Designing a Minibinder for a MarR Family Regulator

How could a small helical protein cover a nonpolar surface bordered by charge? The site on this target, a DNA-binding MarR family transcriptional regulator from Actinomycetes, was mostly helical, with leucines, valines and phenylalanines set among arginines and acidic residues. Burying nonpolar groups is generally favorable, whereas taking water away from polar ones carries a cost unless they find new partners.

The target sequence: MGDEPGEAEWLAAVERAIVTARRSMSRRALARLAERRPGPGRRARRDEGQGAVGDAAFAVLDAVEAAERAGTPASVSSLAAALDVDQPRASKLVAGAVEAGLVRRQADQADGRRAFLVRTRAGRTLTERVHRFRQSVFSAAMEDWTPRERAEFARLLTRFVDSLAELSADAPSDPGVTSRERRRPTPGPPDGSAGR

The starting binder, 86 residues long: SKKKKLAEEAKEEIRALRKKSKDREEIVEALIFALFLAAFFINEDDEEELEEIEQEFIEFINNPDIDNEKIADKIIAKIFRLLDRV

Predicted complex (target, then binder):
């Protein structure tokens, strides 16, 4: 009963579509292009974080914009997580975006020792142009769709992505695959407050 | 094709942004945008050429005394040749 042919077919179709879209639209596609030229000088430039200024700068801009939209401070460490790179690489990417005048450090008003990253006016303008370009690509891809189909796709895709994000948040209430890798099971009673 | 139409629209956006650029910071913005668009459209055969253009841009950023408009327009012309191959 759980193995209906129609459901298995559209699950496979969704899987293929997501994998294909990810490869065609992301910094992962850029990383794949970098691997096609495995020379020492090429890799050294990539490791220095300055070889692909356009894509690298927009990865930082997208991450800072997402943090601004979420109302959370952007830092080198939060960008490292968002970009899925280690902190030294995130620091180099941020330095490049700052040097290009797209991002700047802003002091935390409540704590002057802390700084977080914000987009400059130039960074916001450039982000808007990139958004407009990406949306023109989406519009072209959906050229033959009805307005109702486009609206429904946007709603369903957003719902799907939100559901995936919720699953990857590693919720402790449902012991899925990640429960075997959890470091904090429901503890037995701690005896001394020893911080275990 | 749809890709060719998008590439021509990208060139128009780059031209518009470059035309509005008055100082070095605005020219840098236009170049970064152009490089982003080129990276979106190129295929495997063009990757070496784009990397060379990116290196020229890095040298432009690192040498603020260089004639901004002449170098920027050369970089954009090279990007346009890549977009014309789409």
């Amino acid at each position: 009963m759980g193995d209906e042919p129609g459901e298995a077919e559209w699950l496979a179709a969704v899987e293929r579509a997501i994998v294909t879209a990810r490869r065609s639209m992301s910094r992962r596609a850029l990383a794949r292009l970098a691997e096609r030229r495995p020379g020492p000088g090429r890799r050294a430039r990539r490791d220095e974080g300055q070889g692909a200024v356009g894509d690298a700068a927009f990865a930082v801009l997208d991450a800072v914009e997402a943090a601004e939209r979420a109302g959370t401070p952007a830092s080198v460490s939060s960008l490292a997580a968002a970009l899925d790179v280690d902190q030294p690489r995130a620091s180099k990417l941020v330095a490049g975006a700052v040097e290009a005048g797209l991002v700047r450090r802003q002091a935390d008003q409540a704590d002057g020792r802390r700084a977080f990253l914000v987009r400059t006016r130039a960074g916001r303008t450039l982000t808007e142009r990139v958004h407009r370009f990406r949306q023109s690509v989406f519009s072209a891809a959906m050229e033959d769709w009805t307005p109702r189909e486009r609206a429904e796709f946007a709603r369903l895709l957003t719902r799907f992505v939100d559901s995936l994000a919720e699953l990857s948040a590693d919720a402790p209430s449902d012991p899925g695959v990640t429960s075997r890798e959890r470091r904090r099971p429901t503890p037995g009673p701690p005896d001394g407050s020893a911080g275990r | 094709s749809k890709k060719k139409k998008l590439a021509e629209e990208a060139k128009e956006e780059i031209r518009a942004l470059r035309k509005k650029s008055k100082d070095r910071e605005e020219i840098v913005e236009a170049l970064i945008f152009a490089l982003f668009l080129a990276a979106f459209f190129i295929n495997e055969d063009d990757e070496e050429e784009l990397e060379e253009i990116e290196q020229e841009f890095i040298e432009f950023i690192n040498n603020p005394d260089i004639d901004n408009e002449k170098i920027a327009d050369k970089i954009i012309a090279k990007i346009f040749r890549l977009l014309d191959r789409v």

All structures and outcomes here came from computational prediction, and none was verified by experiment. Each round made one replacement in the incumbent, the best binder up to that point, and was judged against it.

Round 1. F57V left predicted binding about the same. In the binder's third helix, Phe57 had rested against target Val53, and the smaller valine kept that contact, suggesting that a ring was unnecessary. Elsewhere, binder Ala10 and Leu35 reached target Phe133 and Val53, respectively, while binder Leu6 left target Ser136. The starting design remained the incumbent.

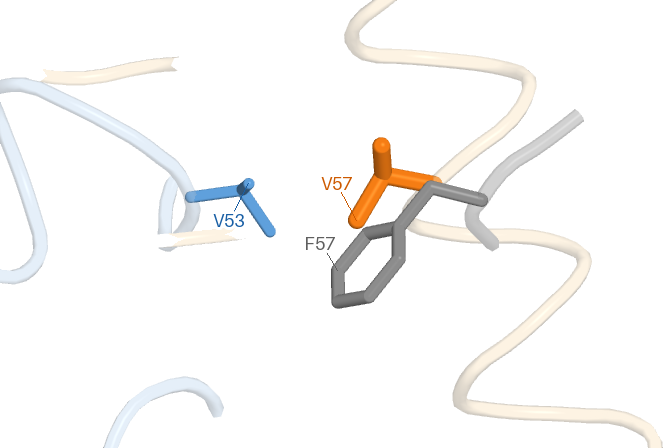
F57V beside target Val53, with the old side chain in gray, the new one in orange and the target in blue. These views use one predicted model apiece and draw its polar contacts as dashes; the description keeps to bonds found in a majority of the models.

Round 2. With E29N, predicted binding hardly changed. Glu29, in the binder's second helix, had lain against target Leu126; the neutral asparagine met target Leu102 instead. Binder Ile32 lost Leu102, while binder Glu9 gained a hydrogen bond to target Ser136 and binder Ala10 touched target Phe133. These exchanges apparently balanced out, and Glu29 stayed.

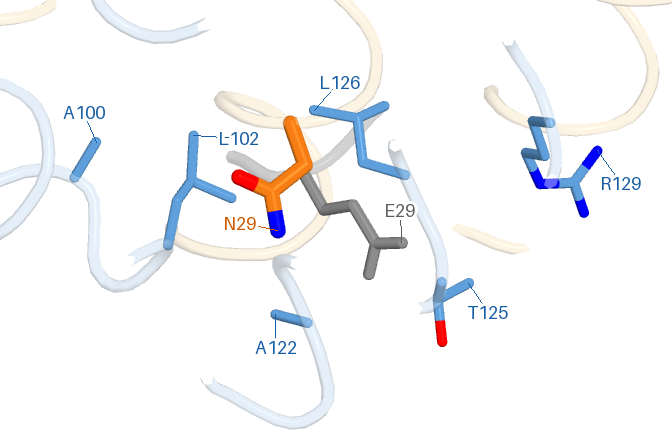
E29N near target Leu102, Leu126 and Arg129.

Round 3. F40L was predicted to bind worse. Phe40, in the binder's second helix, had covered target Phe133 and Val137, and with leucine the complex could not be modelled reliably. Leucine is also hydrophobic, so the ring's size or flat shape probably mattered. Phe40 was retained.

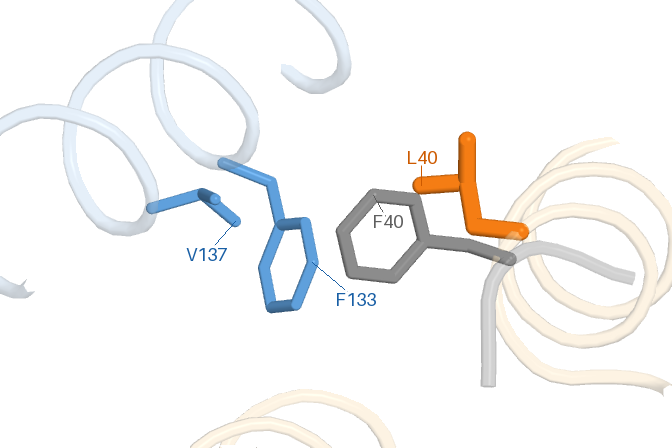
F40L with target Phe133 and Val137.

Round 4. L6E made predicted binding much weaker. From the binder's first helix, Leu6 had contacted target Ser136, Val137 and Ala140. The variant's placement was uncertain, but a carboxylate would plausibly be costly to bury against this largely nonpolar patch. The replacement was discarded.

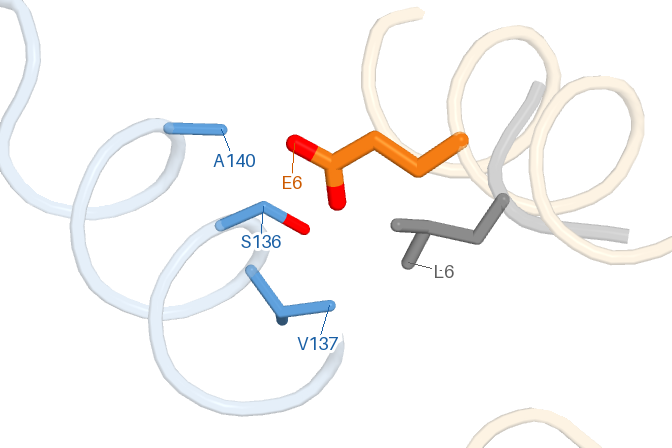
L6E with target Ser136, Val137 and Ala140.

Round 5. Predicted binding was weaker with F57I. The binder's Phe57 had touched target Val53, but isoleucine gave no dependable arrangement to compare. Since the similar, smaller valine had been tolerated, neither loss of the ring nor loss of bulk explained the result. Phe57 stayed.

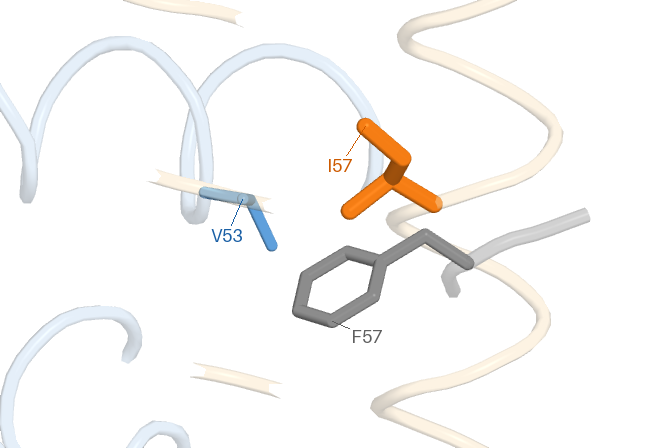
F57I beside target Val53.

Round 6. F40P was predicted to bind far worse and was dropped. The variant could not be positioned with confidence. Proline removed the binder ring that had met target Phe133 and Val137, and, lacking a backbone NH, it may also have distorted the second helix.

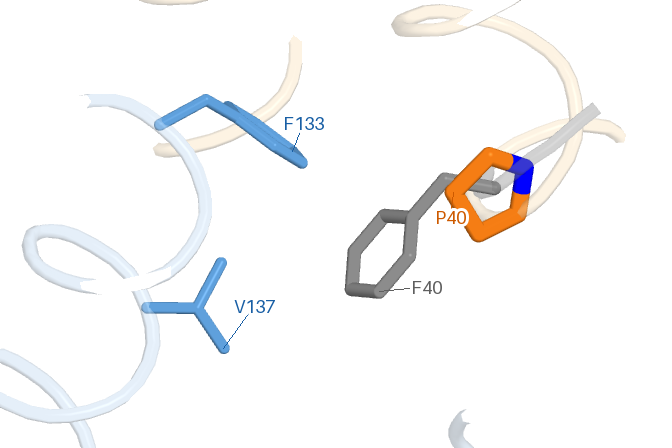
F40P laid onto the earlier design's pose, with target Phe133 and Val137.

Round 7. F36Y made predicted binding stronger. Phe36, in the binder's second helix, had sat among target Phe58, Val130 and Phe133. Tyrosine kept the first two contacts, lost the third in this model, and formed a hydrogen bond to target Arg134. The likely benefit was that the ring still occupied a nonpolar space while its hydroxyl found a polar partner. This variant became the incumbent.

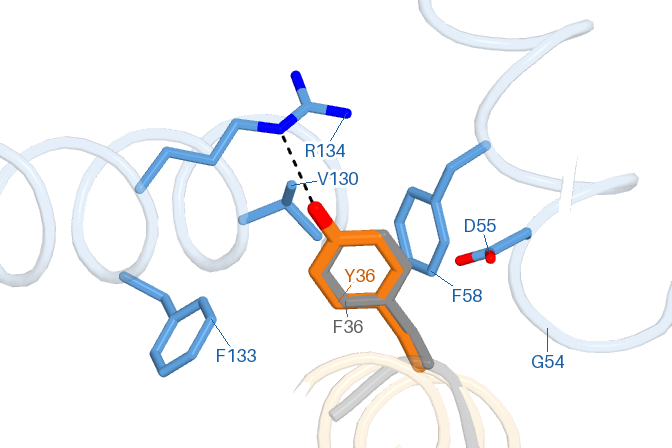
F36Y among target Phe58, Val130, Phe133 and Arg134.

Round 8. With L6Y, predicted binding was much weaker. In the incumbent, binder Leu6 touched target Ser136 and Val137; tyrosine left the binding geometry unresolved. A large ring with a polar tip may have fitted poorly where the compact leucine had lain. Leu6 was kept.

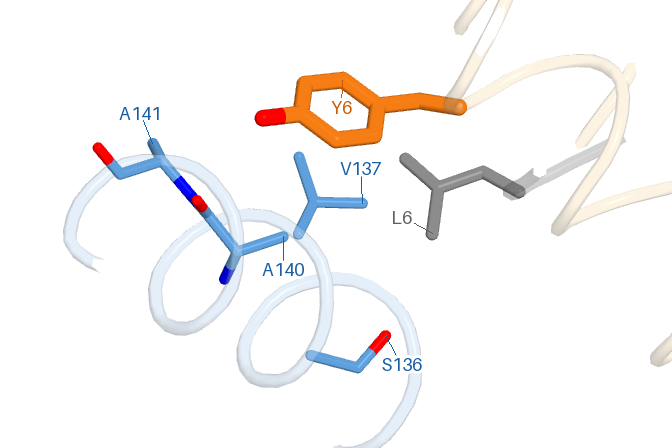
L6Y near target Ser136, Val137 and Ala140.

Round 9. K5R was predicted to bind better. Lys5, in the binder's first helix, had made no consistent contact with the target, whereas arginine formed a salt bridge with Glu143 in a target loop. Both side chains are positive, so the gain probably came from arginine's reach and its broad guanidinium group. The new incumbent carried F36Y+K5R.

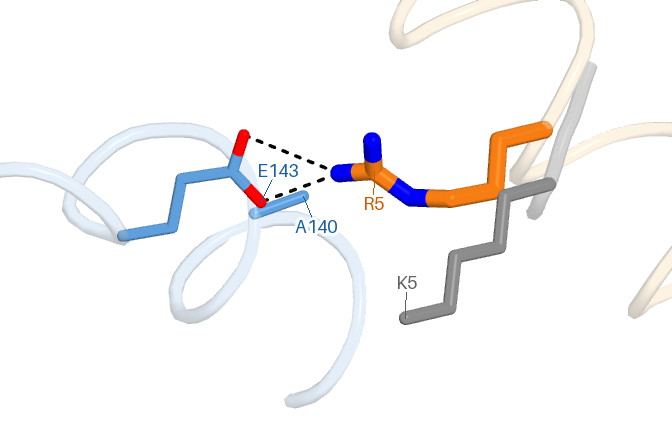
K5R with target Ala140 and Glu143.

Round 10. F40L, now made in this incumbent, again gave weaker predicted binding. This time the contacts could be read: binder Leu40 held target Phe133 but lost Val137. Binder Glu9 and Ala10 also met Phe133, and Glu9 hydrogen-bonded to target Ser136, apparently without compensating. Leucine seemed unable to span both of the ring's partners, and Phe40 remained.

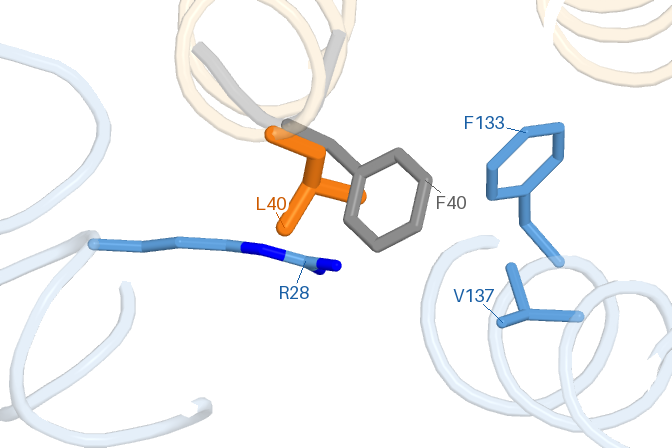
F40L with target Arg28, Phe133 and Val137.

Round 11. Much weaker predicted binding followed from F41P. Phe41, in the binder's second helix, had leaned on target Phe133, while proline made no lasting contact. Binder Glu9 picked up Phe133 and a hydrogen bond to target Ser136, which binder Leu6 also touched. The lost aromatic contact and possible damage to the helix could not be told apart as causes. The variant was set aside.

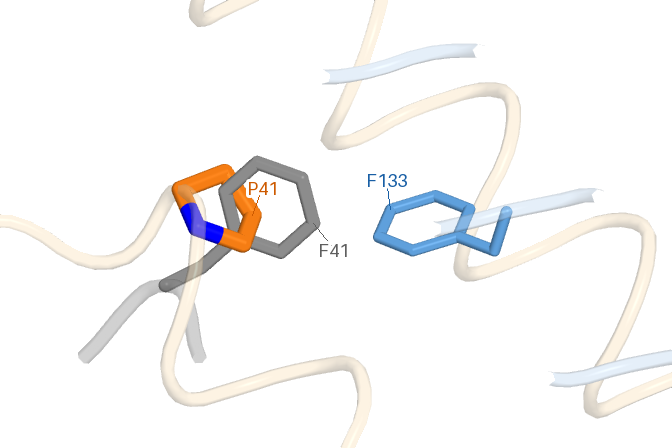
F41P beside target Phe133.

Round 12. F40M was predicted to bind worse. Like leucine, methionine at binder position 40 kept target Phe133 and gave up Val137, while binder Leu6 and Glu9 gained the same contacts as in the previous round. A flexible nonpolar chain seemed no substitute for the broad ring, so the incumbent stood.

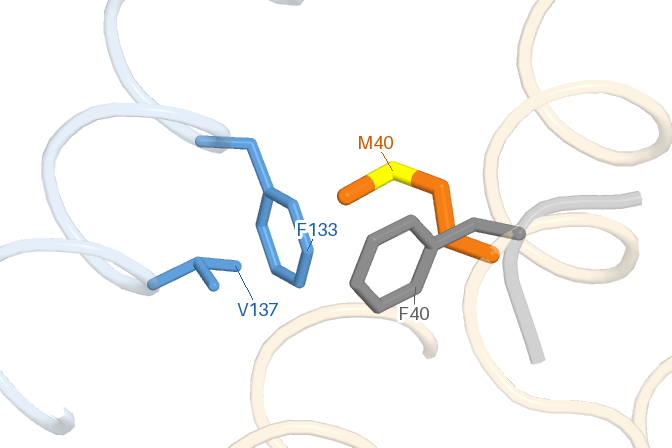
F40M with target Phe133 and Val137.

Round 13. For L6H, predicted binding was far weaker. Binder Leu6 had been nestled against target Val137 and Ala140, and histidine yielded no trustworthy model of the complex. Glutamate, tyrosine and histidine all brought polar groups and different shapes, suggesting that this patch preferred a compact aliphatic side chain. Leu6 stayed.

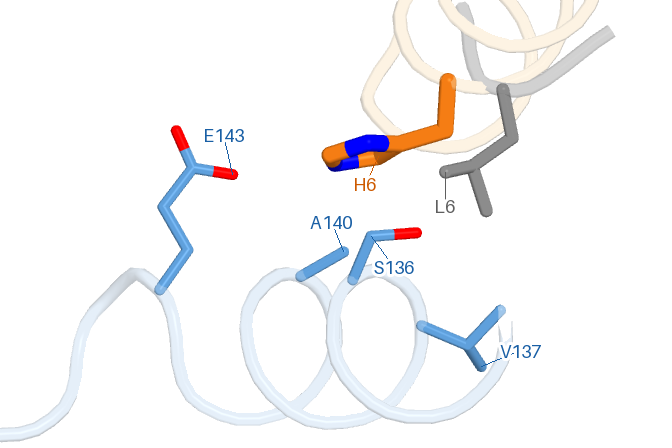
L6H near target Val137, Ala140 and Glu143.

Round 14. K2T weakened predicted binding. Lys2, at the start of the binder's first helix, had donated a hydrogen bond to the backbone of target Ala140 and lain along target Glu143. Threonine only grazed Ala140, presumably being too short to do either job. Lys2 was retained.

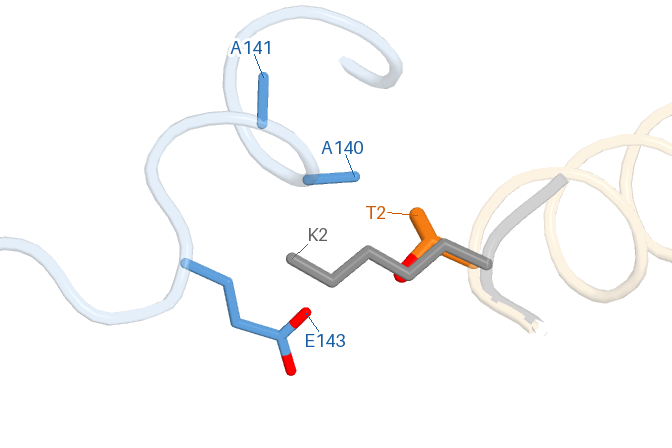
K2T with target Ala140, Ala141 and Glu143.

Round 15. F33S was predicted to bind much worse. Phe33, in the binder's second helix, had been seated against target Leu126, Arg129 and Val130. Where the serine variant would sit was unclear, but so small and polar a residue would be expected to leave that surface uncovered. It was not carried forward.

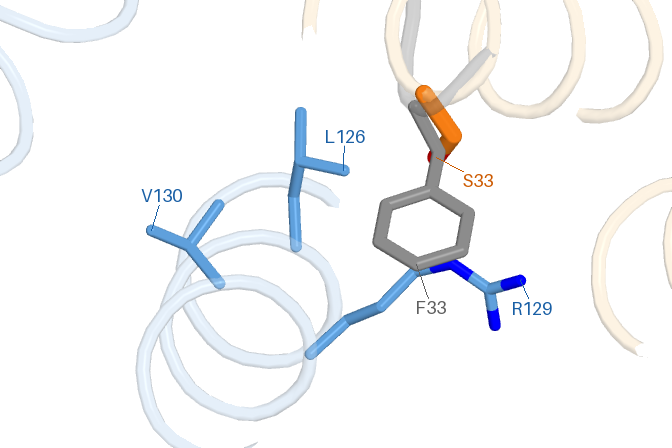
F33S with target Leu126, Arg129 and Val130.

Round 16. With I32Q, predicted binding was much stronger. Ile32, in the binder's second helix, had contacted target Leu102 and Leu126. Glutamine kept Leu102, released Leu126 and hydrogen-bonded to the backbone of target Ala100. Binder Glu25 and Glu29 also formed new salt bridges with target Arg121. The amide probably suited the edge of the nonpolar patch, though the new hydrogen bond and the neighboring bridges could each have contributed. This variant became the incumbent.

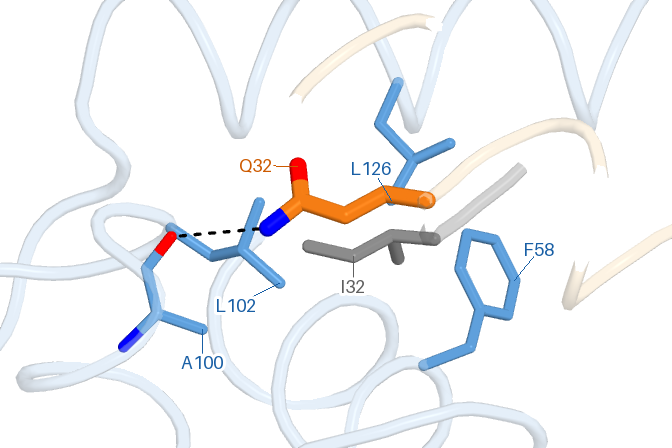
I32Q with target Phe58, Ala100, Leu102 and Leu126.

The best design overall carried F36Y+K5R+I32Q. It was predicted to bind far better than the starting binder, and its interface was modelled with confidence.

The final sequence: SKKKRLAEEAKEEIRALRKKSKDREEIVEALQFALYLAAFFINEDDEEELEEIEQEFIEFINNPDIDNEKIADKIIAKIFRLLDRV

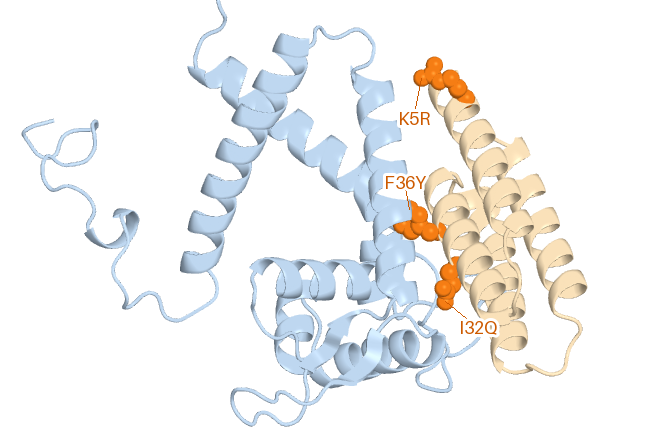
The whole final complex, with the target in pale blue, the binder in pale orange and the side chains that differ from the start as orange spheres.

Taken together, the predictions favored an aromatic center on the binder's second helix: Phe33 against target Leu126, Arg129 and Val130, Phe40 across target Phe133 and Val137, and Phe41 beside Phe133. Binder Tyr36 combined both kinds of chemistry, touching target Phe58, Val130 and, in the final model, Phe133, while hydrogen-bonding to Arg134. On the first helix, Leu6 was preferred against target Val137 and Ala140.

Around that center, the predictions favored polar side chains long enough to reach a partner: binder Lys2 and Gln32 for the target backbone at Ala140 and Ala100, and binder Arg5 for target Glu143. The final model also paired binder Glu25 and Glu29 with target Arg121, and binder Glu47 and Glu54 with target Arg28 and Arg32, although these bridges were not tested individually.

The predictions argued against smaller or nonaromatic residues at binder positions 33 and 40, proline at 40 or 41, polar or bulky residues at 6, and a short side chain at 2. Position 57 accepted valine but fared worse with isoleucine, so it offered no simple rule.